Designing an antibody Fv against KhpA

A lone cysteine sits in a helix of KhpA, an RNA-binding protein from unclassified Elusimicrobiota and the target of this design. Every structure and outcome here is a computed prediction, and none comes from an experiment.

The target sequence is: MKEAMCYLLNNLLEKREQAEIEYEEQGSISRFKIKVDPADRGKIIGKDGKIIRSLRNIFSIVGRKNNKKVFIEIV

The starting Fv is: VH: EVQLVESGGGLVQPGGSLRLSCAASGYTFSVSGMHWVRQAPGKGLEWVARVNPFFDYTSYNQKFKGRFTLSVDNSKNTAYLQMNSLRAEDTAVYYCARNWLAWWGQGTLVTVSS VL: DIQMTQSPSSLSASVGDRVTITCRSSQSISSDYGNSYLHWYQQKPGKAPKLLIYTVSKLASGVPSRFSGSGSGTDFTLTISSLQPEDFATYFCSQLYDPPVTFGQGTKVEIK

Predicted structure:
Amino acid sequence: MKEAMCYLLNNLLEKREQAEIEYEEQGSISRFKIKVDPADRGKIIGKDGKIIRSLRNIFSIVGRKNNKKVFIEIV
Amino acid sequence: EVQLVESGGGLVQPGGSLRLSCAASGYTFSVSGMHWVRQAPGKGLEWVARVNPFFDYTSYNQKFKGRFTLSVDNSKNTAYLQMNSLRAEDTAVYYCARNWLAWWGQGTLVTVSS
Amino acid sequence: DIQMTQSPSSLSASVGDRVTITCRSSQSISSDYGNSYLHWYQQKPGKAPKLLIYTVSKLASGVPSRFSGSGSGTDFTLTISSLQPEDFATYFCSQLYDPPVTFGQGTKVEIK
């Protein structure tokens, strides 16, 4: 999951060096908390939330293959 | 349980060098930044540097450019701060911290004195 | 660099008092979506700072509800609604909006 998130963020973010990602696992739950540069926040959310919903869908699928429920929060 | 333990502080003469270590434990992945922050005795907090192991980036407070180098050994869950050309004004407690400065170690004292 | 200025630098108060500390940034630290990357820390002598409030108003785990934060743009406030003996400490604000990370100079809260 870390590599997939890195790949996606590298292609979405302009100021990716400013990103901070917290990743925690507690039992069958995996949580991402993502802080990005303020100029990039709109890119990760997207128009009408389309990008963040797509990210959540992708990681939901990846998580099920690893018996994990994945939550993504944009800080 | 998350733990951050700094080590490597001590007494050093001006012009000398020290390498500080920050050993992290209690989490399975570290995709957040690891920061070094210092506090001179009786003074406020001053950010030194961070590494973002997720994107393999390091950034420094420009004040320390060229003298301090931050590195990471992911196999040991340890960050290092190499401090060179030390001066009396570098005397401080040095903290490591992660998760946008939410988790702090107890600090290690560096004293630069003749 | 974004300068953070706290007011007051120190204050004396009694147990049970309402205490208000302000923090002003030299420029806006709010995103286009209204987020502000403003945090408050408590520090006691000889100890590391402890996160109190993150992103303006969210309490860190284990922090009593007498602590609250508010503000936007450049002006932010930490409030302790009823000061307790364990709250005598130095409080710092910090911005993580734009590097370098910067801190306010601190506000020392002393017993009257």
């Amino acid at each position: 999951m870390k590599e997939a998130m890195c790949y996606l963020l590298n292609n979405l973010l302009e100021k990716r060096e400013q990103a901070e990602i917290e990743y925690e696992e507690q039992g069958s739950i995996s949580r991402f908390k993502i802080k990005v540069d303020p100029a990039d926040r709109g890119k990760i959310i997207g128009k009408d939330g389309k990008i963040i919903r797509s990210l959540r869908n992708i990681f939901s699928i990846v998580g099920r293959k690893n018996n994990k429920k994945v939550f993504i929060e944009i800080v | 349980e998350v733990q951050l333990v700094e080590s490597g502080g001590g007494l050093v003469q001006p012009g000398g060098s020290l390498r500080l270590s920050c050993a992290a434990s209690g989490y399975t992945f570290s995709v957040s930044g690891m920061h070094w922050v210092r506090q001179a005795p009786g003074k406020g907090l001053e950010w030194v540097a961070r590494v973002n192991p997720f994107f393999d980036y390091t950034s420094y407070n420009q004040k320390f450019k060229g003298r301090f180098t931050l590195s990471v050994d992911n196999s040991k869950n340890t960050a290092y701060l190499q401090m060179n050309s030390l001066r009396a004004e570098d005397t401080a407690v040095y903290y490591c911290a992660r998760n946008w400065l939410a988790w702090w170690g107890q600090g290690t004292l560096v004293t630069v004195s003749s | 660099d974004i300068q953070m200025t706290q007011s007051p630098s120190s204050l004396s108060a009694s147990v049970g008092d309402r205490v208000t500390i302000t923090c002003r940034s030299s420029q806006s630290i709010s995103s286009d979506y209204g987020n502000s990357y403003l945090h408050w820390y408590q520090q006691k002598p000889g100890k590391a700072p402890k996160l109190l409030i993150y992103t303006v108003s969210k309490l860190a785990s284990g922090v009593p509800s007498r602590f609250s934060g508010s503000g936007s743009g450049t002006d932010f406030t930490l409030t302790i609604s009823s000061l307790q003996p364990e709250d005598f400490a130095t409080y710092f604000c910090s911005q993580l909006y734009d590097p370098p990370v910067t801190f306010g100079q601190g506000t020392k809260v002393e017993i009257k």

HC and LC mark the binder's heavy and light chains, each numbered sequentially. Every round makes one or more swaps in the template, the best design so far. The starting Fv has no reliably modelled position on the target.

Round 1 makes HC F54→L and Y57→Q in CDR-H2 and LC N35→R in CDR-L1, and the variant is predicted to perform worse than the template. Two aromatic rings go and a positive charge arrives, but neither design docks convincingly, so contacts cannot explain the drop.

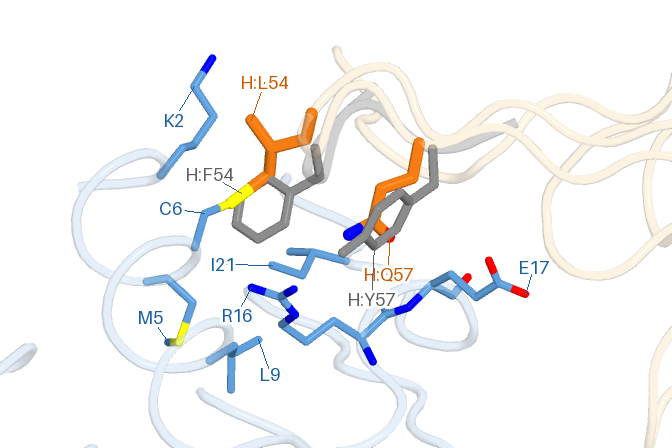
HC F54→L and Y57→Q near target C6, R16 and E17, with old side chains gray, new ones orange and target residues blue. Here and below, any dashes link polar atoms that lie close in one sampled model; only those that persist from model to model count as bonds in the text.

Round 2 tries HC V31→E in CDR-H1, giving a weaker predicted binder. An acid replaces a small hydrophobic group, with the binding mode still unresolved.

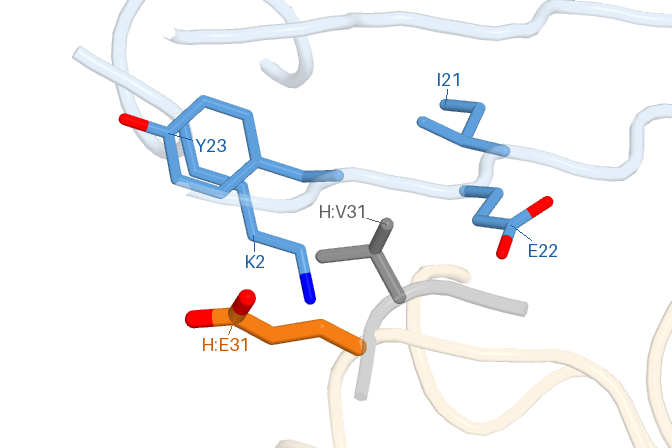
HC V31→E near target K2, I21, E22 and Y23.

After round 3's HC S30→T, HC Y57→W and LC Y33→N, the binder is expected to lose affinity. CDR-H1 and CDR-H2 gain bulk and CDR-L1 loses a ring, but there is no dependable interface to interpret.

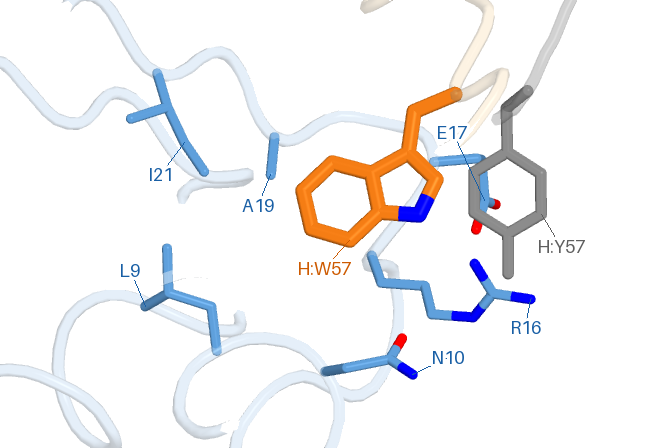
HC Y57→W near target N10, R16 and E17.

Round 4 combines HC N52→R, F55→D and Y57→L, and is predicted to perform on par with the template. Adding opposite charges to CDR-H2 leaves the docking uncertain, and the template stays.

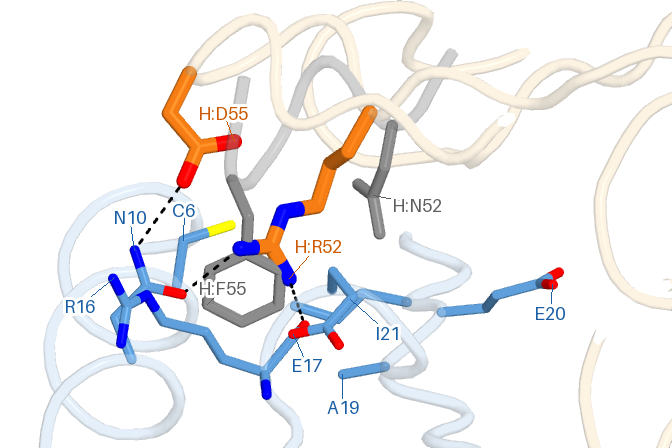
HC F55→D and N52→R near target N10, R16 and E20.

Round 5's LC Y33→L variant is an equivalent binder in the model. Trading the ring for an aliphatic side chain does not settle the Fv on the target, and the swap is dropped.

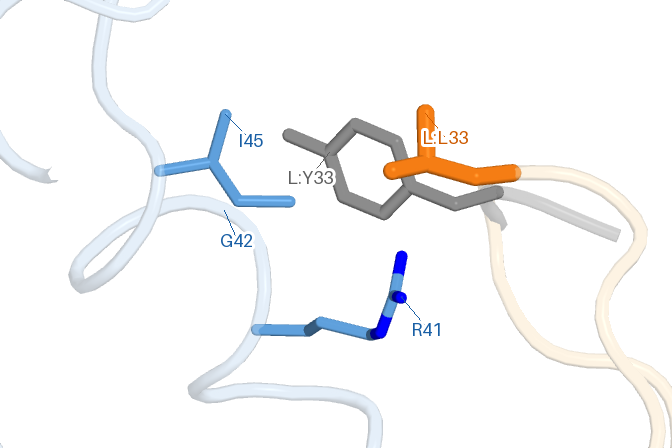
LC Y33→L near target R41, G42 and I45.

After LC P99→D in CDR-L3, round 6 shows parity in predicted affinity and is also set aside. A tie between two poorly placed designs says little about the position.

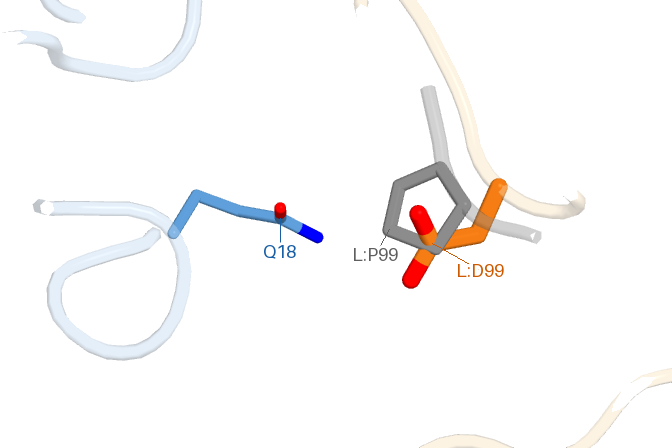
LC P99→D near target Q18.

Round 7 makes HC G33→A in CDR-H1, and the variant is predicted to perform far better, becoming the template. The Fv now docks with confidence, and the new methyl group rests against E20 on a target strand. Alanine may both fill a small gap and steady a loop that glycine leaves flexible.

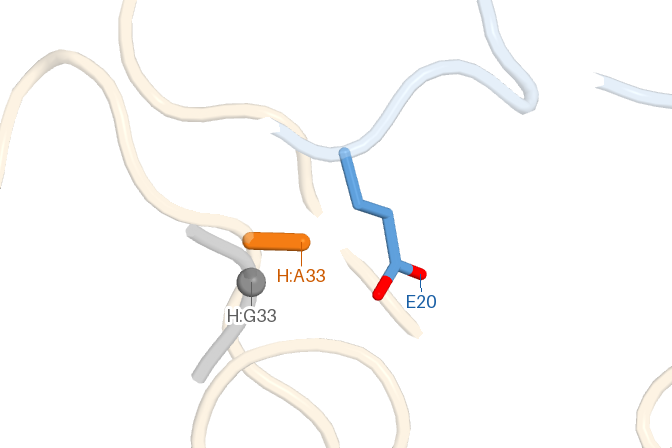
HC G33→A beside target E20.

Round 8 pairs HC F55→D with HC N99→F in CDR-H3, yielding a weaker predicted binder. HC F55 lies against target C6, Y7 and N10, and aspartate exchanges that helix packing for a salt bridge to target R16. At HC 99, phenylalanine touches more of the target but cannot make asparagine's hydrogen bond to the I21 backbone. HC Y57 also loses its bond to target N10. Either swap could be responsible.

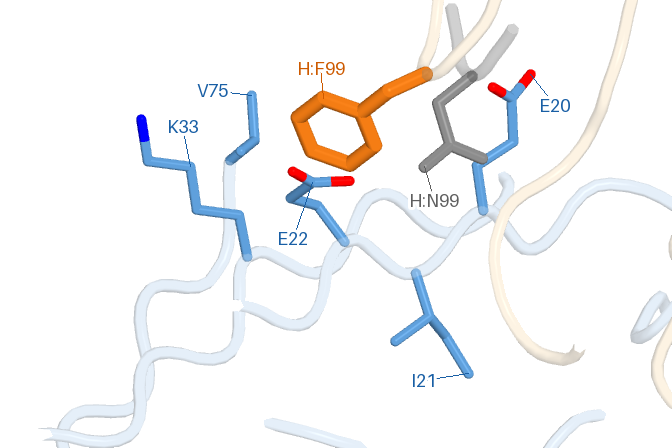
HC N99→F beside target E20, I21, E22 and K33.

After LC S31→D and Y33→L in round 9, predicted affinity falls. Where serine only grazes target R41, aspartate forms a salt bridge and also meets P38. Leucine keeps tyrosine's contacts with target R41 and I45 but misses G42. Across the interface, HC F54 and F55 lose some helix packing, which may outweigh the new charge pair.

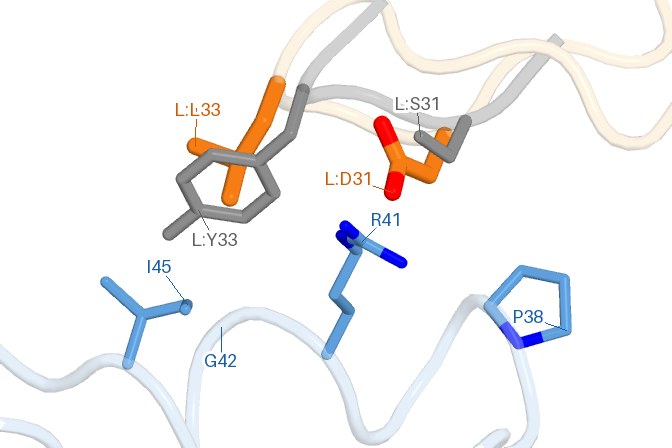
LC Y33→L and S31→D beside target P38, R41, G42 and I45.

Round 10 repeats LC S31→D and Y33→L, adding LC N35→Q and HC D56→G, and is predicted to perform better. All four are carried forward. LC D31 again pairs with target R41, LC L33 and Q35 lie against that arginine, and the hydrogen bond from LC N35 is gone. HC 56 has no lasting contact before or after. This time the helix packing survives. The difference from round 9 lies in the two added swaps, though their roles cannot be separated.

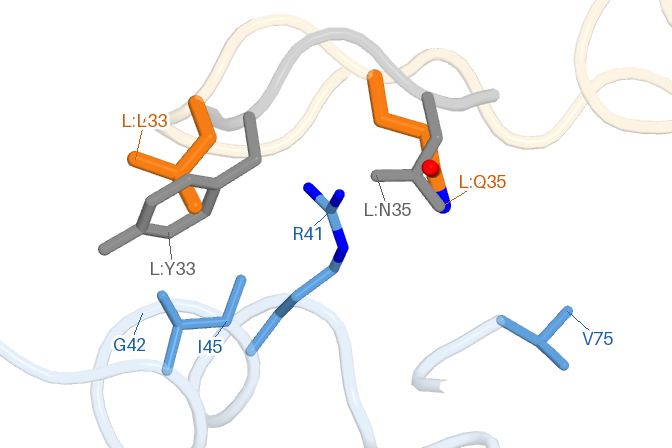
LC Y33→L and N35→Q beside target R41, G42, I45 and V75.

Round 11 brings HC F54→Y, F55→S and R98→K with LC L96→Y, making a far weaker predicted binder. HC 54 goes from touching target E3, C6 and Y7 to touching only C6, serine at HC 55 lets go of the target, and HC Y57 loses its bond to N10. HC K98 preserves the salt bridge to target E22, and LC Y96 gains a hydrogen bond to E20. Stripping aromatic cover from the helix is the likeliest cost.

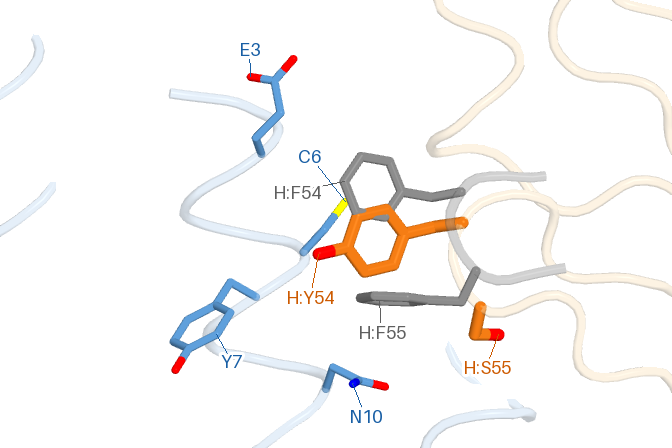
HC F54→Y and F55→S beside target E3, C6, Y7 and N10.

After HC P53→A and LC D98→S, round 12 shows a predicted gain in affinity and supplies the new template. Neither position holds the target before or after. HC T28 gains packing on target Y23 and HC N99 on E20, so the benefit is probably indirect, perhaps through loop shape.

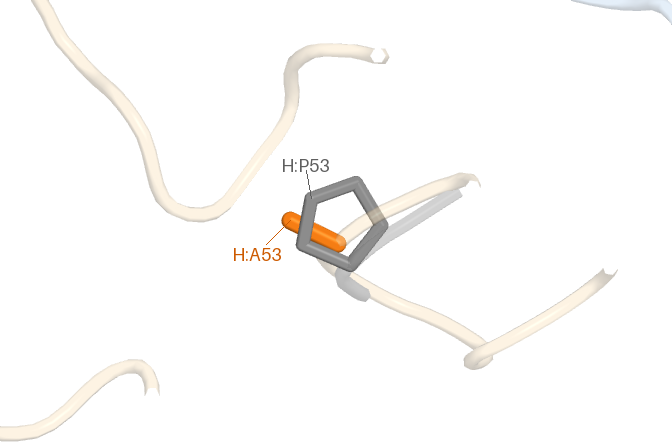
HC P53→A, with no target residue close enough to draw.

Round 13 makes HC Y57→R and LC Q35→G, and is predicted to perform far worse. HC Y57 hydrogen-bonds to target N10 and lies against R16 and E17. Arginine keeps only the E17 contact and puts a positive charge beside R16. Glycine, meanwhile, gives up the packing and hydrogen bond that LC Q35 now makes with target R41. Repulsion and lost contacts may both contribute.

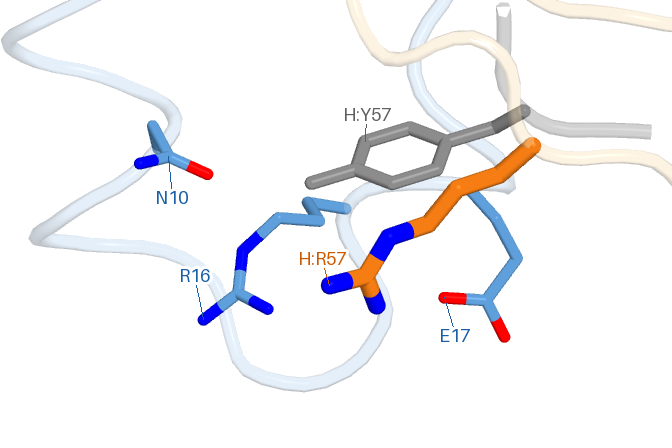
HC Y57→R beside target N10, R16 and E17.

Round 14's HC A33→R variant is a far weaker binder in the model. Alanine's contact with target E20 gives way to no reliable docking at all. Arginine might seem a natural partner for glutamate, but this spot appears to have room for a methyl group and too little for a long side chain.

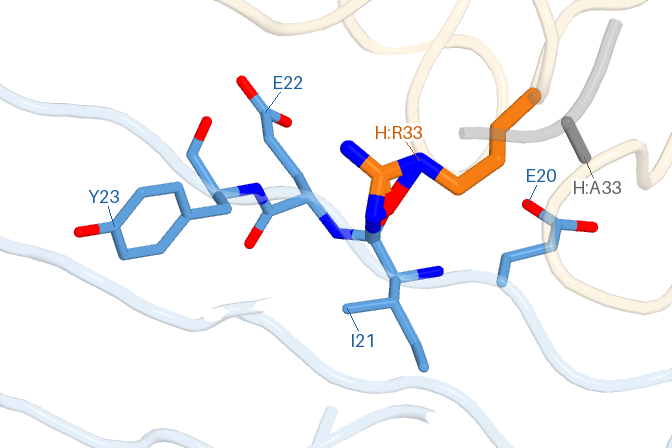
HC A33→R near target E20, I21, E22 and Y23.

After HC N99→I in round 15, the binder is expected to lose affinity. Isoleucine packs along target E20, I21 and E22 but, like phenylalanine earlier, forfeits the bond to the I21 backbone. An exposed strand edge seems to need a polar partner more than extra hydrophobic contact.

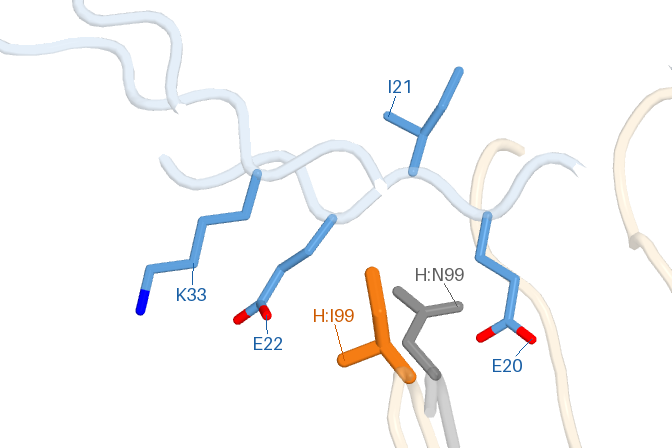
HC N99→I beside target E20, I21, E22 and K33.

Round 16 combines HC S59→N and LC Y37→L, and is predicted to perform worse. Asparagine turns a faint contact with target Q18 into a hydrogen bond. Leucine, however, only brushes target K35 and V75, whereas tyrosine rests on K35 and P38. LC D31 and Q35 lose packing too, suggesting that the ring supports the rest of CDR-L1.

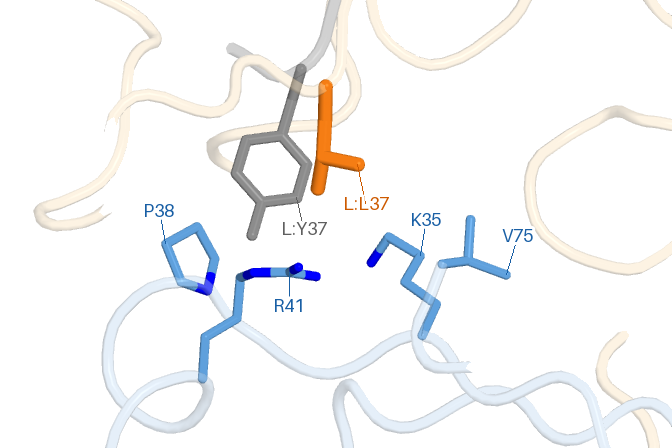
LC Y37→L beside target K35, P38, R41 and V75.

Round 17 makes HC A102→D, LC Y54→V in the framework and LC P99→D, giving a stronger predicted binder that becomes the template. LC D99 hydrogen-bonds to target Q18, which proline scarcely reaches. The other two positions start without steady contacts: LC V54 now skims target V75, and HC D102 sits near the like-charged E22. LC K58 gains a salt bridge to target E73 and LC Q35 a bond to the V75 backbone, while HC R50 loses several contacts. The new polar links may outweigh the costs, but no swap can be credited alone.

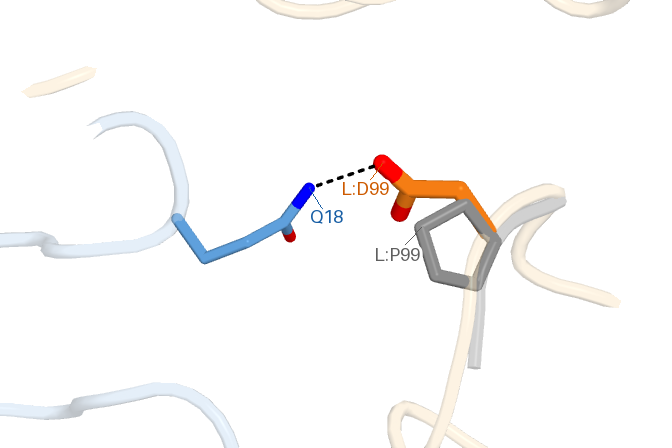
LC P99→D beside target Q18.

After HC F54→N in round 18, predicted affinity drops. Phenylalanine spans target E3, C6 and Y7, while asparagine reaches only C6. This single swap supports the idea that the helix favors a broad nonpolar ring.

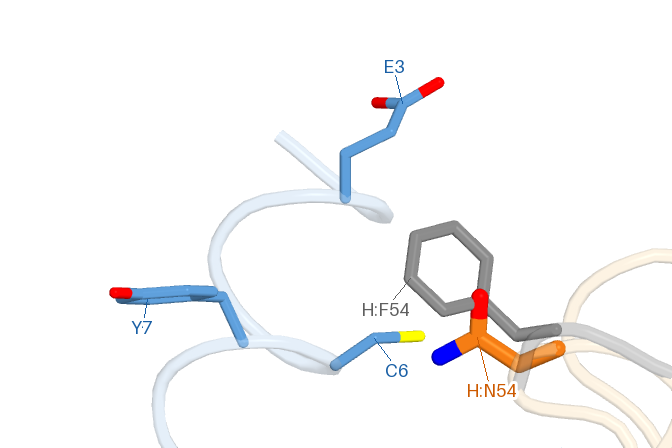
HC F54→N beside target E3, C6 and Y7.

The best design overall is the round 17 template, predicted to bind far better than the start and modelled with a confident interface. It carries HC G33→A, P53→A, D56→G and A102→D, and LC S31→D, Y33→L, N35→Q, Y54→V, D98→S and P99→D.

Its sequence is: VH: EVQLVESGGGLVQPGGSLRLSCAASGYTFSVSAMHWVRQAPGKGLEWVARVNAFFGYTSYNQKFKGRFTLSVDNSKNTAYLQMNSLRAEDTAVYYCARNWLDWWGQGTLVTVSS VL: DIQMTQSPSSLSASVGDRVTITCRSSQSISDDLGQSYLHWYQQKPGKAPKLLIVTVSKLASGVPSRFSGSGSGTDFTLTISSLQPEDFATYFCSQLYSDPVTFGQGTKVEIK

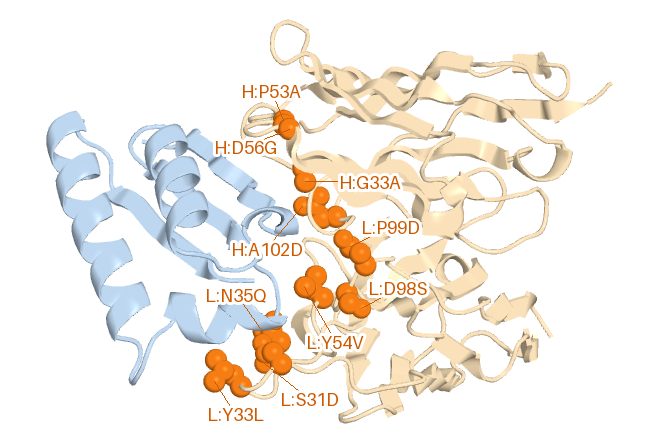
The whole final complex, with the target pale blue, the binder pale orange and side chains that differ from the start as orange spheres.

Along the target strand from E20 to Y23, the predictions favor a close fit and backbone hydrogen bonds: alanine at HC 33 and asparagine at HC 99, with HC T28 and S32 also bonding to the backbone, W100 packing on E20, and R98 pairing with E22. Over the helix around target C6, they favor phenylalanines at HC 54 and 55, with tyrosine at HC 57 reaching N10 and R16. Around target K35, P38 and R41, the preferred design has a ring at LC 37, an acid at LC 31 and glutamine at LC 35, while LC D99 offers target Q18 a hydrogen bond. These light-chain preferences are less certain, since they emerge from combined swaps.

The predictions argue against either glycine or a bulky residue at HC 33, hydrophobic replacements at HC 99, small polar residues at HC 54 and 55, and probably a positive charge beside target R16. In these models, a new salt bridge or hydrogen bond seldom makes up for lost aromatic packing.